Biochemist: The target is a DUF2922 domain-containing protein from Lactobacillaceae, possibly just one domain of it: MKQLDLVFNVAGTKTKSHFRLNYANTALDKETVQKAMDDLSALSIFVNKDGASLYGTPVSAKYVESVETPIIEAA

The starting binder is an antibody Fv, numbered sequentially along each chain: VH: EVQLVQSGAEVKKPGASVKVSCKASGYTDPFYVTHWVRQAPGQGLEWIGGILPDNGDTVYRRKFQGRVTMTADTSTSTVYMELSSLRSEDTAVYYCARLRLNREKSVWGQGTLVTVSS VL: DVQVTQSPSSLSASVGDRVTITCRSSQSVQVYNGIVLLSWYLHKPGKAPQLLIYEASKRASGVPDRFSGSGSGTDFTLTISSLQPEDFATYYCMQVQNHQFTFGQGTKVEIK

This is the structural model for those sequences.
Amino acid sequence: MKQLDLVFNVAGTKTKSHFRLNYANTALDKETVQKAMDDLSALSIFVNKDGASLYGTPVSAKYVESVETPIIEAA
Amino acid sequence: EVQLVQSGAEVKKPGASVKVSCKASGYTDPFYVTHWVRQAPGQGLEWIGGILPDNGDTVYRRKFQGRVTMTADTSTSTVYMELSSLRSEDTAVYYCARLRLNREKSVWGQGTLVTVSS
Amino acid sequence: DVQVTQSPSSLSASVGDRVTITCRSSQSVQVYNGIVLLSWYLHKPGKAPQLLIYEASKRASGVPDRFSGSGSGTDFTLTISSLQPEDFATYYCMQVQNHQFTFGQGTKVEIK
């Protein structure tokens, strides 16, 4: 399954915040993703317990795919 | 273009709860914060809070903290706002909206009248 | 909490008049990379609010040139250069500070 993984700096820190999505229609283009990330950073309304924005500045966006290869399966 | 369609009018007694739905159609961009705004009779617009449906993150105006809950069902593209411990001053038209302070468009639902009366 | 006050609270005007509405807040409006997070809305009874101005000074899509916005910091202005019949409505500024959205109390523009 592919996930869209968006990474932000938590405002005023070097800590990274991950936002991961499972969309059935996830072939989003660069301009759409960049604009959406910029919009979240501009709003800065979602904060952690210290009052810092979780979406402080955009860092990266990528599709991440994981493959599970079973070693043991119960019958 | 996105459209926001809200559930129908509600009549409630003091102390009850109301849950208003807001269904989005025609637009699939991620990270759309859905805001809730109300207007009581003779009053101005009042922001209640917002939800990021994709991950469930919420922010509520301090006044409503503890009485409001916003949730999302991404499979139906629907967000919900539930307001509990209703009082007569909660009588208002409730709007869901995508408020666009840094964009040239905003999108609003048609509004849902909630009436709280004995 | 942030206080946002519009002036005047109401006014009576005629078609063709110039109308000026101010929005003042107790704290500076949030800015992100030069983007001022302040908007103006028009609201008529029975209809959803309509965006007029975003980023303090930019006209929303389809909004006539007679609407303009200006200001910075705590003080912002909406101007209607020549009032039209469809402009009789209530106007709201909306802004972001301290991770909260705040509407002004509204300015009702009525026909004289």
């Amino acid at each position: 399954m592919k996930q869209l993984d968006l990474v932000f700096n938590v405002a005023g820190t070097k800590t990274k915040s991950h936002f991961r999505l499972n969309y059935a229609n996830t072939a989003l283009d660069k301009e759409t993703v960049q604009k959406a990330m910029d919009d979240l950073s501009a709003l800065s309304i979602f904060v952690n317990k210290d009052g810092a924005s979780l979406y402080g500045t955009p860092v990266s966006a990528k599709y991440v795919e994981s493959v599970e290869t079973p070693i043991i399966e119960a019958a | 273009e996105v459209q926001l369609v809200q559930s129908g009018a509600e009549v409630k007694k003091p102390g009850a709860s109301v849950k208003v739905s807001c269904k989005a159609s025609g637009y699939t961009d991620p990270f759309y914060v859905t805001h809730w705004v109300r207007q009581a009779p003779g009053q101005g617009l009042e922001w209640i809070g917002g939800i990021l449906p994709d991950n469930g993150d919420t922010v509520y105006r301090r006044k409503f903290q503890g009485r409001v809950t916003m949730t999302a069902d991404t499979s139906t593209s629907t967000v919900y706002m539930e307001l509990s411990s209703l009082r007569s001053e909660d009588t208002a038209v409730y709007y869901c909206a995508r408020l666009r302070l840094n964009r040239e468009k905003s999108v609003w639902g048609q509004g849902t009248l909630v009436t709280v009366s004995s | 909490d942030v206080q946002v006050t519009q002036s005047p609270s109401s006014l009576s005007a005629s078609v063709g008049d110039r109308v000026t509405i101010t929005c003042r807040s107790s704290q500076s409006v949030q800015v992100y990379n030069g983007i001022v997070l302040l908007s103006w809305y028009l609201h008529k009874p029975g209809k959803a609010p309509q965006l007029l101005i975003y980023e303090a000074s930019k006209r929303a899509s389809g909004v006539p040139d007679r609407f303009s916005g200006s200001g910075s910091g705590t003080d912002f202005t909406l101007t209607i250069s020549s009032l039209q019949p469809e402009d009789f409505a209530t106007y709201y500024c909306m802004q972001v500070q301290n991770h909260q959205f705040t509407f002004g109390q509204g300015t009702k523009v009525e026909i004289k």

How does it sit?

Structural biologist: All structures and outcomes here are computed predictions, not laboratory measurements. VH covers a hydrophobic surface, with Phe31 against target Leu6, Phe19, Leu21, Ala36 and Leu40, and CDR-H2 over target Phe19, Phe46 and Tyr55. CDR-H3 meets a target helix at Lys35, Asp39 and Leu43. VL holds the end of that helix and the following loop, from Ser41 to Val47.

Biochemist: What does VH T58L do?

Structural biologist: It ranks about the same, so the starting design remains the incumbent, our best so far. Threonine and leucine both only graze target Phe46 from this CDR-H2 position, so the added hydrophobic surface probably has little to cover.

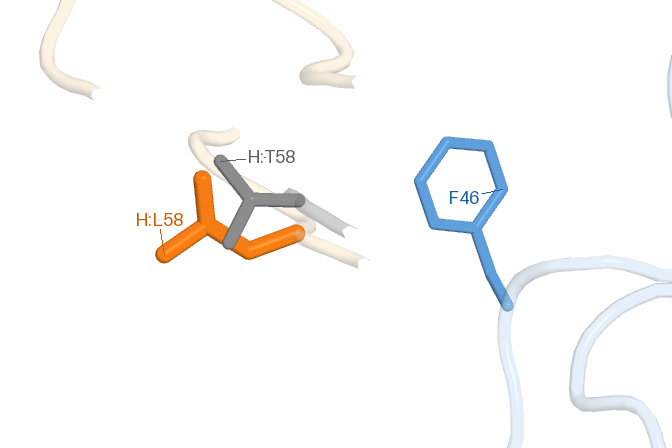
VH T58L near target Phe46, with the old side chain in gray, the new one in orange and the target in blue. Each close-up shows one of several predicted models, with close polar atoms joined by dashes; only those that persist from model to model count as bonds in the text.

Biochemist: And VH D54E?

Structural biologist: The ranking hardly moves, and the incumbent stays. Glutamate keeps the charge and lies against target Phe19 and Leu21, as aspartate does, while VH Pro30 trades target Leu28 for Leu21. This part of CDR-H2 seems to accommodate the extra length without profiting from it.

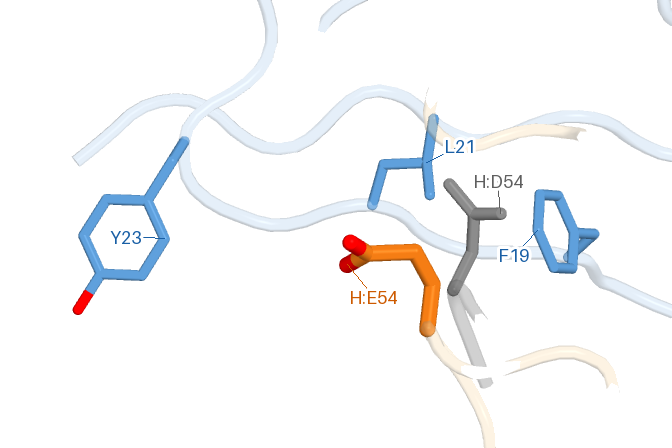
VH D54E with target Phe19, Leu21 and Tyr23.

Biochemist: What about VH R103N, in CDR-H3?

Structural biologist: That variant is roughly level with the incumbent and is not kept. Arginine forms a salt bridge with target Asp39 but also sits against the positively charged Lys35. Asparagine removes both attraction and repulsion, while neighboring VH Asn102 gains a backbone hydrogen bond with Lys35 and packing against Asp39. VH Pro30 and VL Gln30 lose some contact, and the gains and losses may cancel.

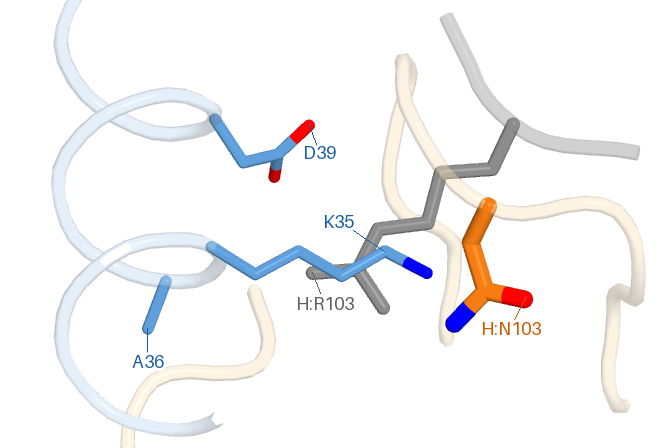
VH R103N with target Lys35, Ala36 and Asp39.

Biochemist: How does VL Y32V fare?

Structural biologist: It ranks worse. This CDR-L1 tyrosine rests on target Ser41 and Ala42, whereas valine reaches only Ala42. VL Gln30 also loses its hydrogen bonds to the target backbone, and VH Pro30 leaves target Tyr23. A short, branched side chain apparently covers the helix end less well than a ring.

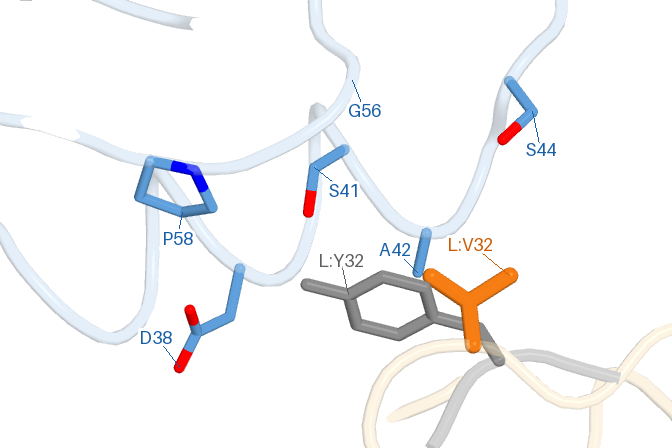
VL Y32V with target residues including Asp38, Ser41 and Ala42.

Biochemist: And VH R100Y?

Structural biologist: This variant ranks better and becomes the incumbent. Both side chains only brush target Asp39 from CDR-H3, so direct contact does not explain it. Elsewhere, VL Tyr32 gains a hydrogen bond to target Asp38, while VL Gln30 loses its bond to the backbone of target Leu43. The substitution may act indirectly, changing how the loops settle on the helix.

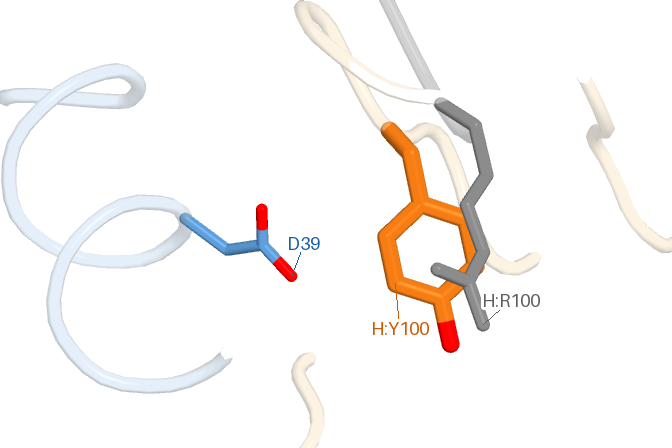
VH R100Y with target Asp39.

Biochemist: What happens with VH Y32L, in CDR-H1?

Structural biologist: It ranks worse than the new incumbent. Neither residue touches the target consistently, and VH Phe31 actually gains contact with target Leu4, so the contacts leave the drop unexplained. The tyrosine might support the shape of its own loop.

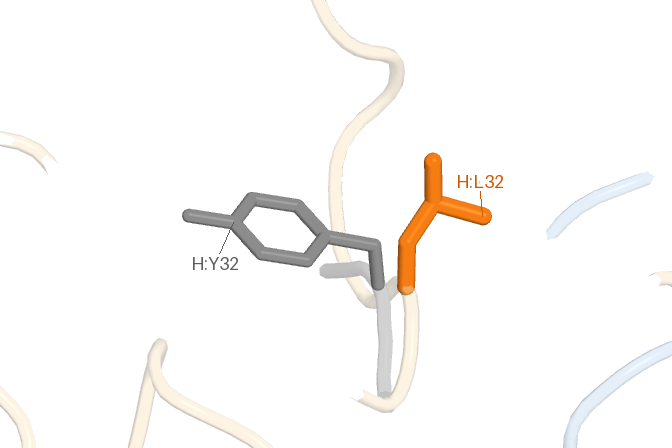
VH Y32L, with no target residue close enough to be drawn.

Biochemist: What about VL H99I?

Structural biologist: That ranks far worse. From CDR-L3, histidine lies against target Ile45 and Val47 and hydrogen-bonds to the backbone of Ser44 and Gly51. Isoleucine preserves the packing, but its side chain cannot form hydrogen bonds. This suggests that the target loop needs a polar partner for its backbone as well as cover for its hydrophobic side chains.

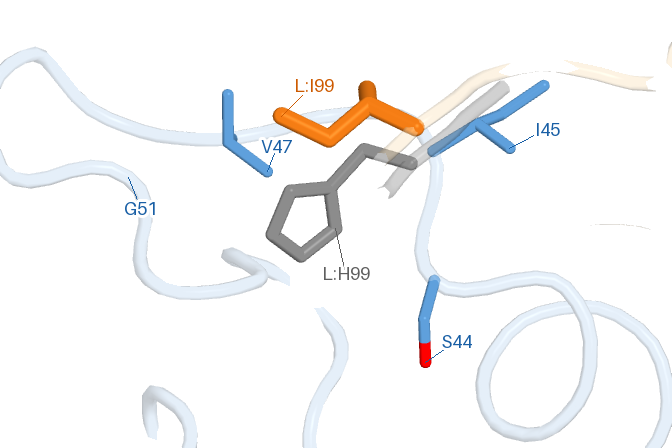
VL H99I with target Ser44, Ile45, Val47 and Gly51.

Biochemist: And VL L37F, in CDR-L1?

Structural biologist: It too ranks far worse. Either residue contacts target Ala42, so the larger ring finds no new partner, and VL Tyr32 loses its hydrogen bond to target Asp38. The bulk may disturb how CDR-L1 sits, although these contacts hardly account for so large a drop.

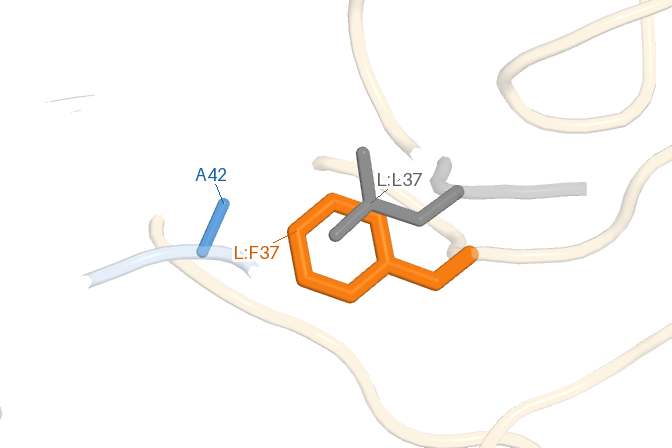
VL L37F with target Ala42.

Biochemist: Where does VH L52A rank?

Structural biologist: Worse than the incumbent. Leucine reaches from CDR-H2 into a cluster of target Phe19, Leu40, Phe46 and Tyr55. Alanine keeps only the phenylalanines, and VH Asp54 loses touch with Phe19. The hydrophobic patch is probably left underfilled, and a new hydrogen bond from VL Gln30 to target Ser44 does not compensate.

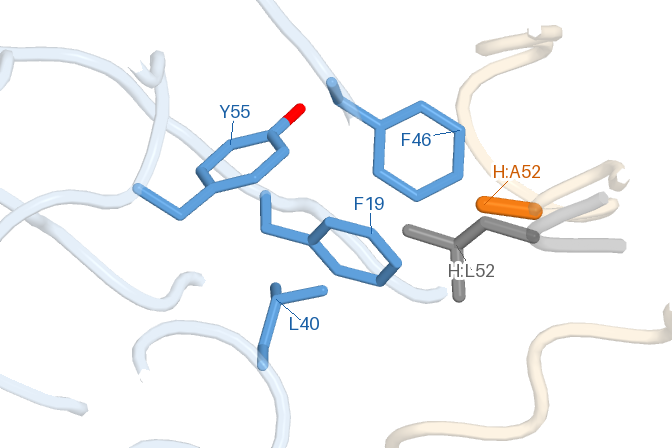
VH L52A with target Phe19, Leu40, Phe46 and Tyr55.

Biochemist: What does VL Y32F do?

Structural biologist: The variant ranks worse. Phenylalanine still covers target Ser41 and Ala42, but loses both the hydrogen bond and the packing with Asp38. Since the substitution removes only the hydroxyl, that group appears to contribute in this incumbent.

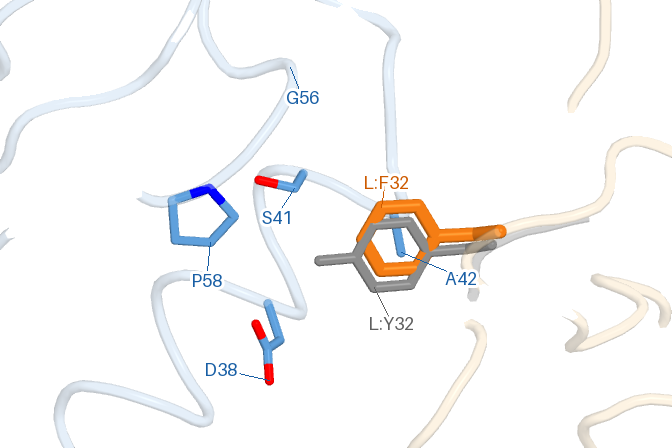
VL Y32F with target residues including Asp38, Ser41 and Ala42.

Biochemist: And VL Q30I, in the same loop?

Structural biologist: It also ranks worse. Glutamine hydrogen-bonds to the backbone of target Ala42, whereas isoleucine makes no lasting contact. VH Phe31 loses target Leu40 as well. A long polar side chain seems better suited to the exposed backbone at the end of a helix.

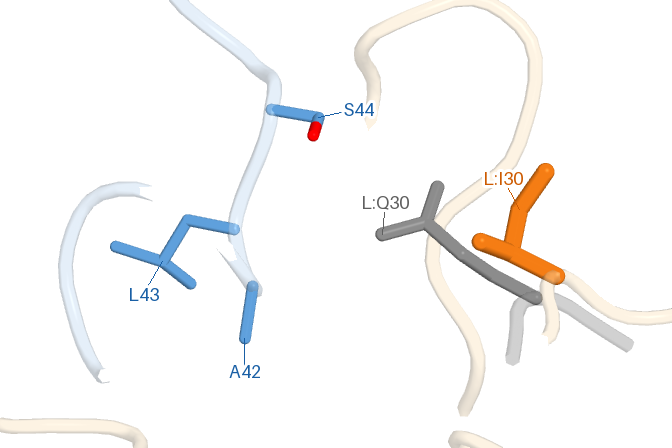
VL Q30I with target Ala42, Leu43 and Ser44.

Biochemist: How about VL Y32T?

Structural biologist: Threonine ranks worse than tyrosine. It touches target Ala42 and hydrogen-bonds to its backbone, while VL Gln30 switches its own bond from Ala42 to Leu43. Contact with target Asp38 and Ser41 is lost, however. Taken with valine and phenylalanine, this suggests that the position benefits from the ring's reach and the hydroxyl together.

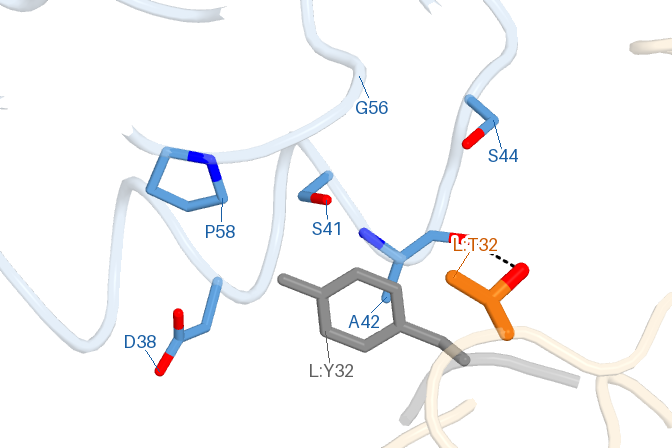
VL Y32T with target residues including Asp38, Ser41 and Ala42.

Biochemist: What happens with VH L99D?

Structural biologist: It ranks better, and joins R100Y in the incumbent. Leucine only skims target Leu43, and aspartate has no consistent target contact, but their CDR-H3 neighbors gain some. VH Tyr100 now hydrogen-bonds to target Asp39, and VH Leu101 settles against Ala36 and Asp39. In exchange, VH Pro30, Phe31 and Val33 lose target Leu28, Leu40 and Leu43, respectively. The benefit plausibly comes from repositioning CDR-H3 along the helix.

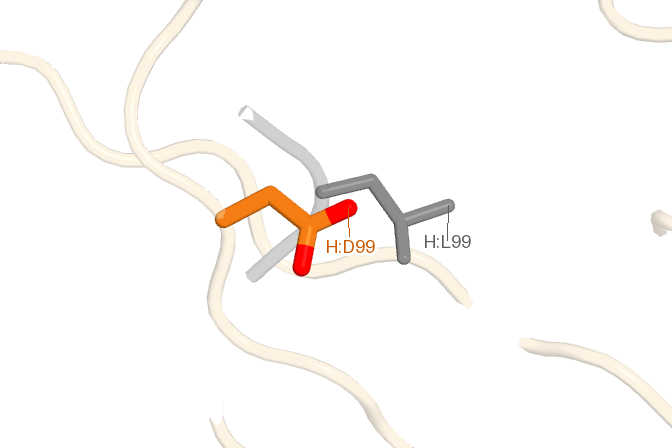
VH L99D, with the old binder laid onto the new pose and no target residue close enough to be drawn.

Biochemist: And VH D57G, in CDR-H2?

Structural biologist: That substitution ranks worse. Aspartate leans on target Phe46 and hydrogen-bonds to Tyr55. With glycine there is a backbone hydrogen bond to Tyr55, but no side chain to meet Phe46. Lost packing, and perhaps a more flexible loop, could explain the result.

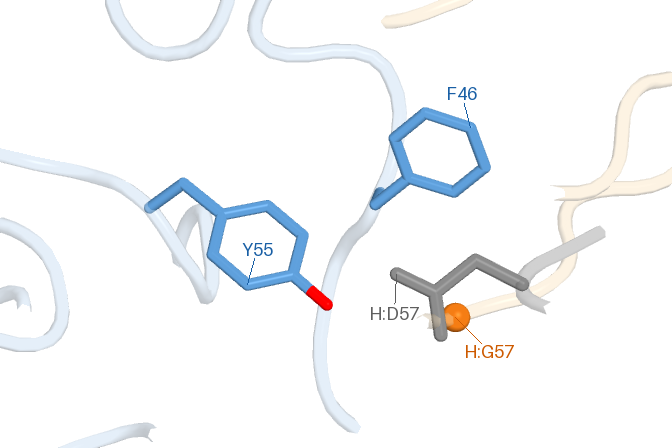
VH D57G with target Phe46 and Tyr55.

Biochemist: What does VH Y32L do in this incumbent?

Structural biologist: Here it ranks far worse. Again, neither residue keeps contact with the target. VH Phe31 gains target Leu4 and VH Leu52 gains Leu40, but VH Pro30 loses target Tyr23, VH Asp54 loses Phe19, and the hydrogen bond from VH Tyr100 to Asp39 disappears. That fits an indirect role for VH Tyr32 in organizing the loops, including the adjusted CDR-H3.

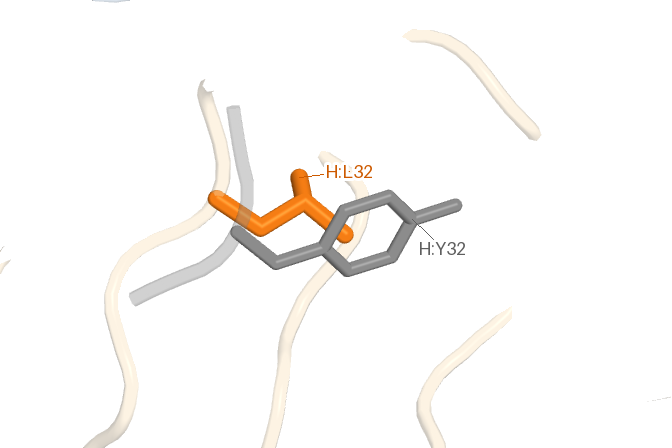
VH Y32L, with no target residue near enough to show.

Biochemist: Which design is best overall?

Structural biologist: The one carrying VH R100Y and VH L99D, which ranks far better than the start and has a confidently predicted interface: VH: EVQLVQSGAEVKKPGASVKVSCKASGYTDPFYVTHWVRQAPGQGLEWIGGILPDNGDTVYRRKFQGRVTMTADTSTSTVYMELSSLRSEDTAVYYCARDYLNREKSVWGQGTLVTVSS VL: DVQVTQSPSSLSASVGDRVTITCRSSQSVQVYNGIVLLSWYLHKPGKAPQLLIYEASKRASGVPDRFSGSGSGTDFTLTISSLQPEDFATYYCMQVQNHQFTFGQGTKVEIK

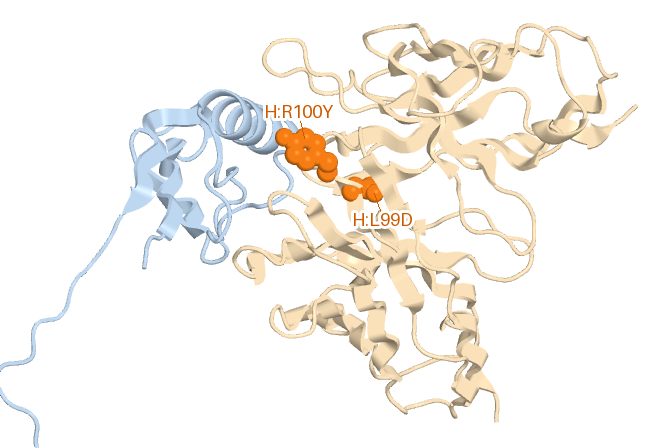
The final complex, with the target in pale blue, the binder in pale orange and the side chains from VH L99D and R100Y as orange spheres.

Biochemist: So what does this target want from a binder?

Structural biologist: The predictions favor hydrophobic cover around target Phe19, Leu21 and Phe46, supplied by aromatic VH Phe31, which no variant tests, and a leucine-sized residue at VH 52. Beside them, VH Asp57 combines packing with a hydrogen bond to target Tyr55.

At the helix end and following loop, they favor side chains that can hydrogen-bond: VL His99, Gln30 and Tyr32. The partners can shift, since in the final model Gln30 bonds to target Ser44, and Tyr32 touches Asp38 without the hydrogen bond.

Along the helix, they favor VH Tyr100 and Leu101 against target Asp39, with VH Asp99 apparently helping indirectly, although it is only assessed alongside Tyr100. The substitutions at VH 54, 58 and 103 make little difference.

For predicted binding, avoid replacing those polar VL side chains with hydrophobic ones, shrinking VL Tyr32, VH Leu52 or VH Asp57, or enlarging VL Leu37 to phenylalanine. Keep VH Tyr32 too, since it seems to support the interface without steadily touching the target.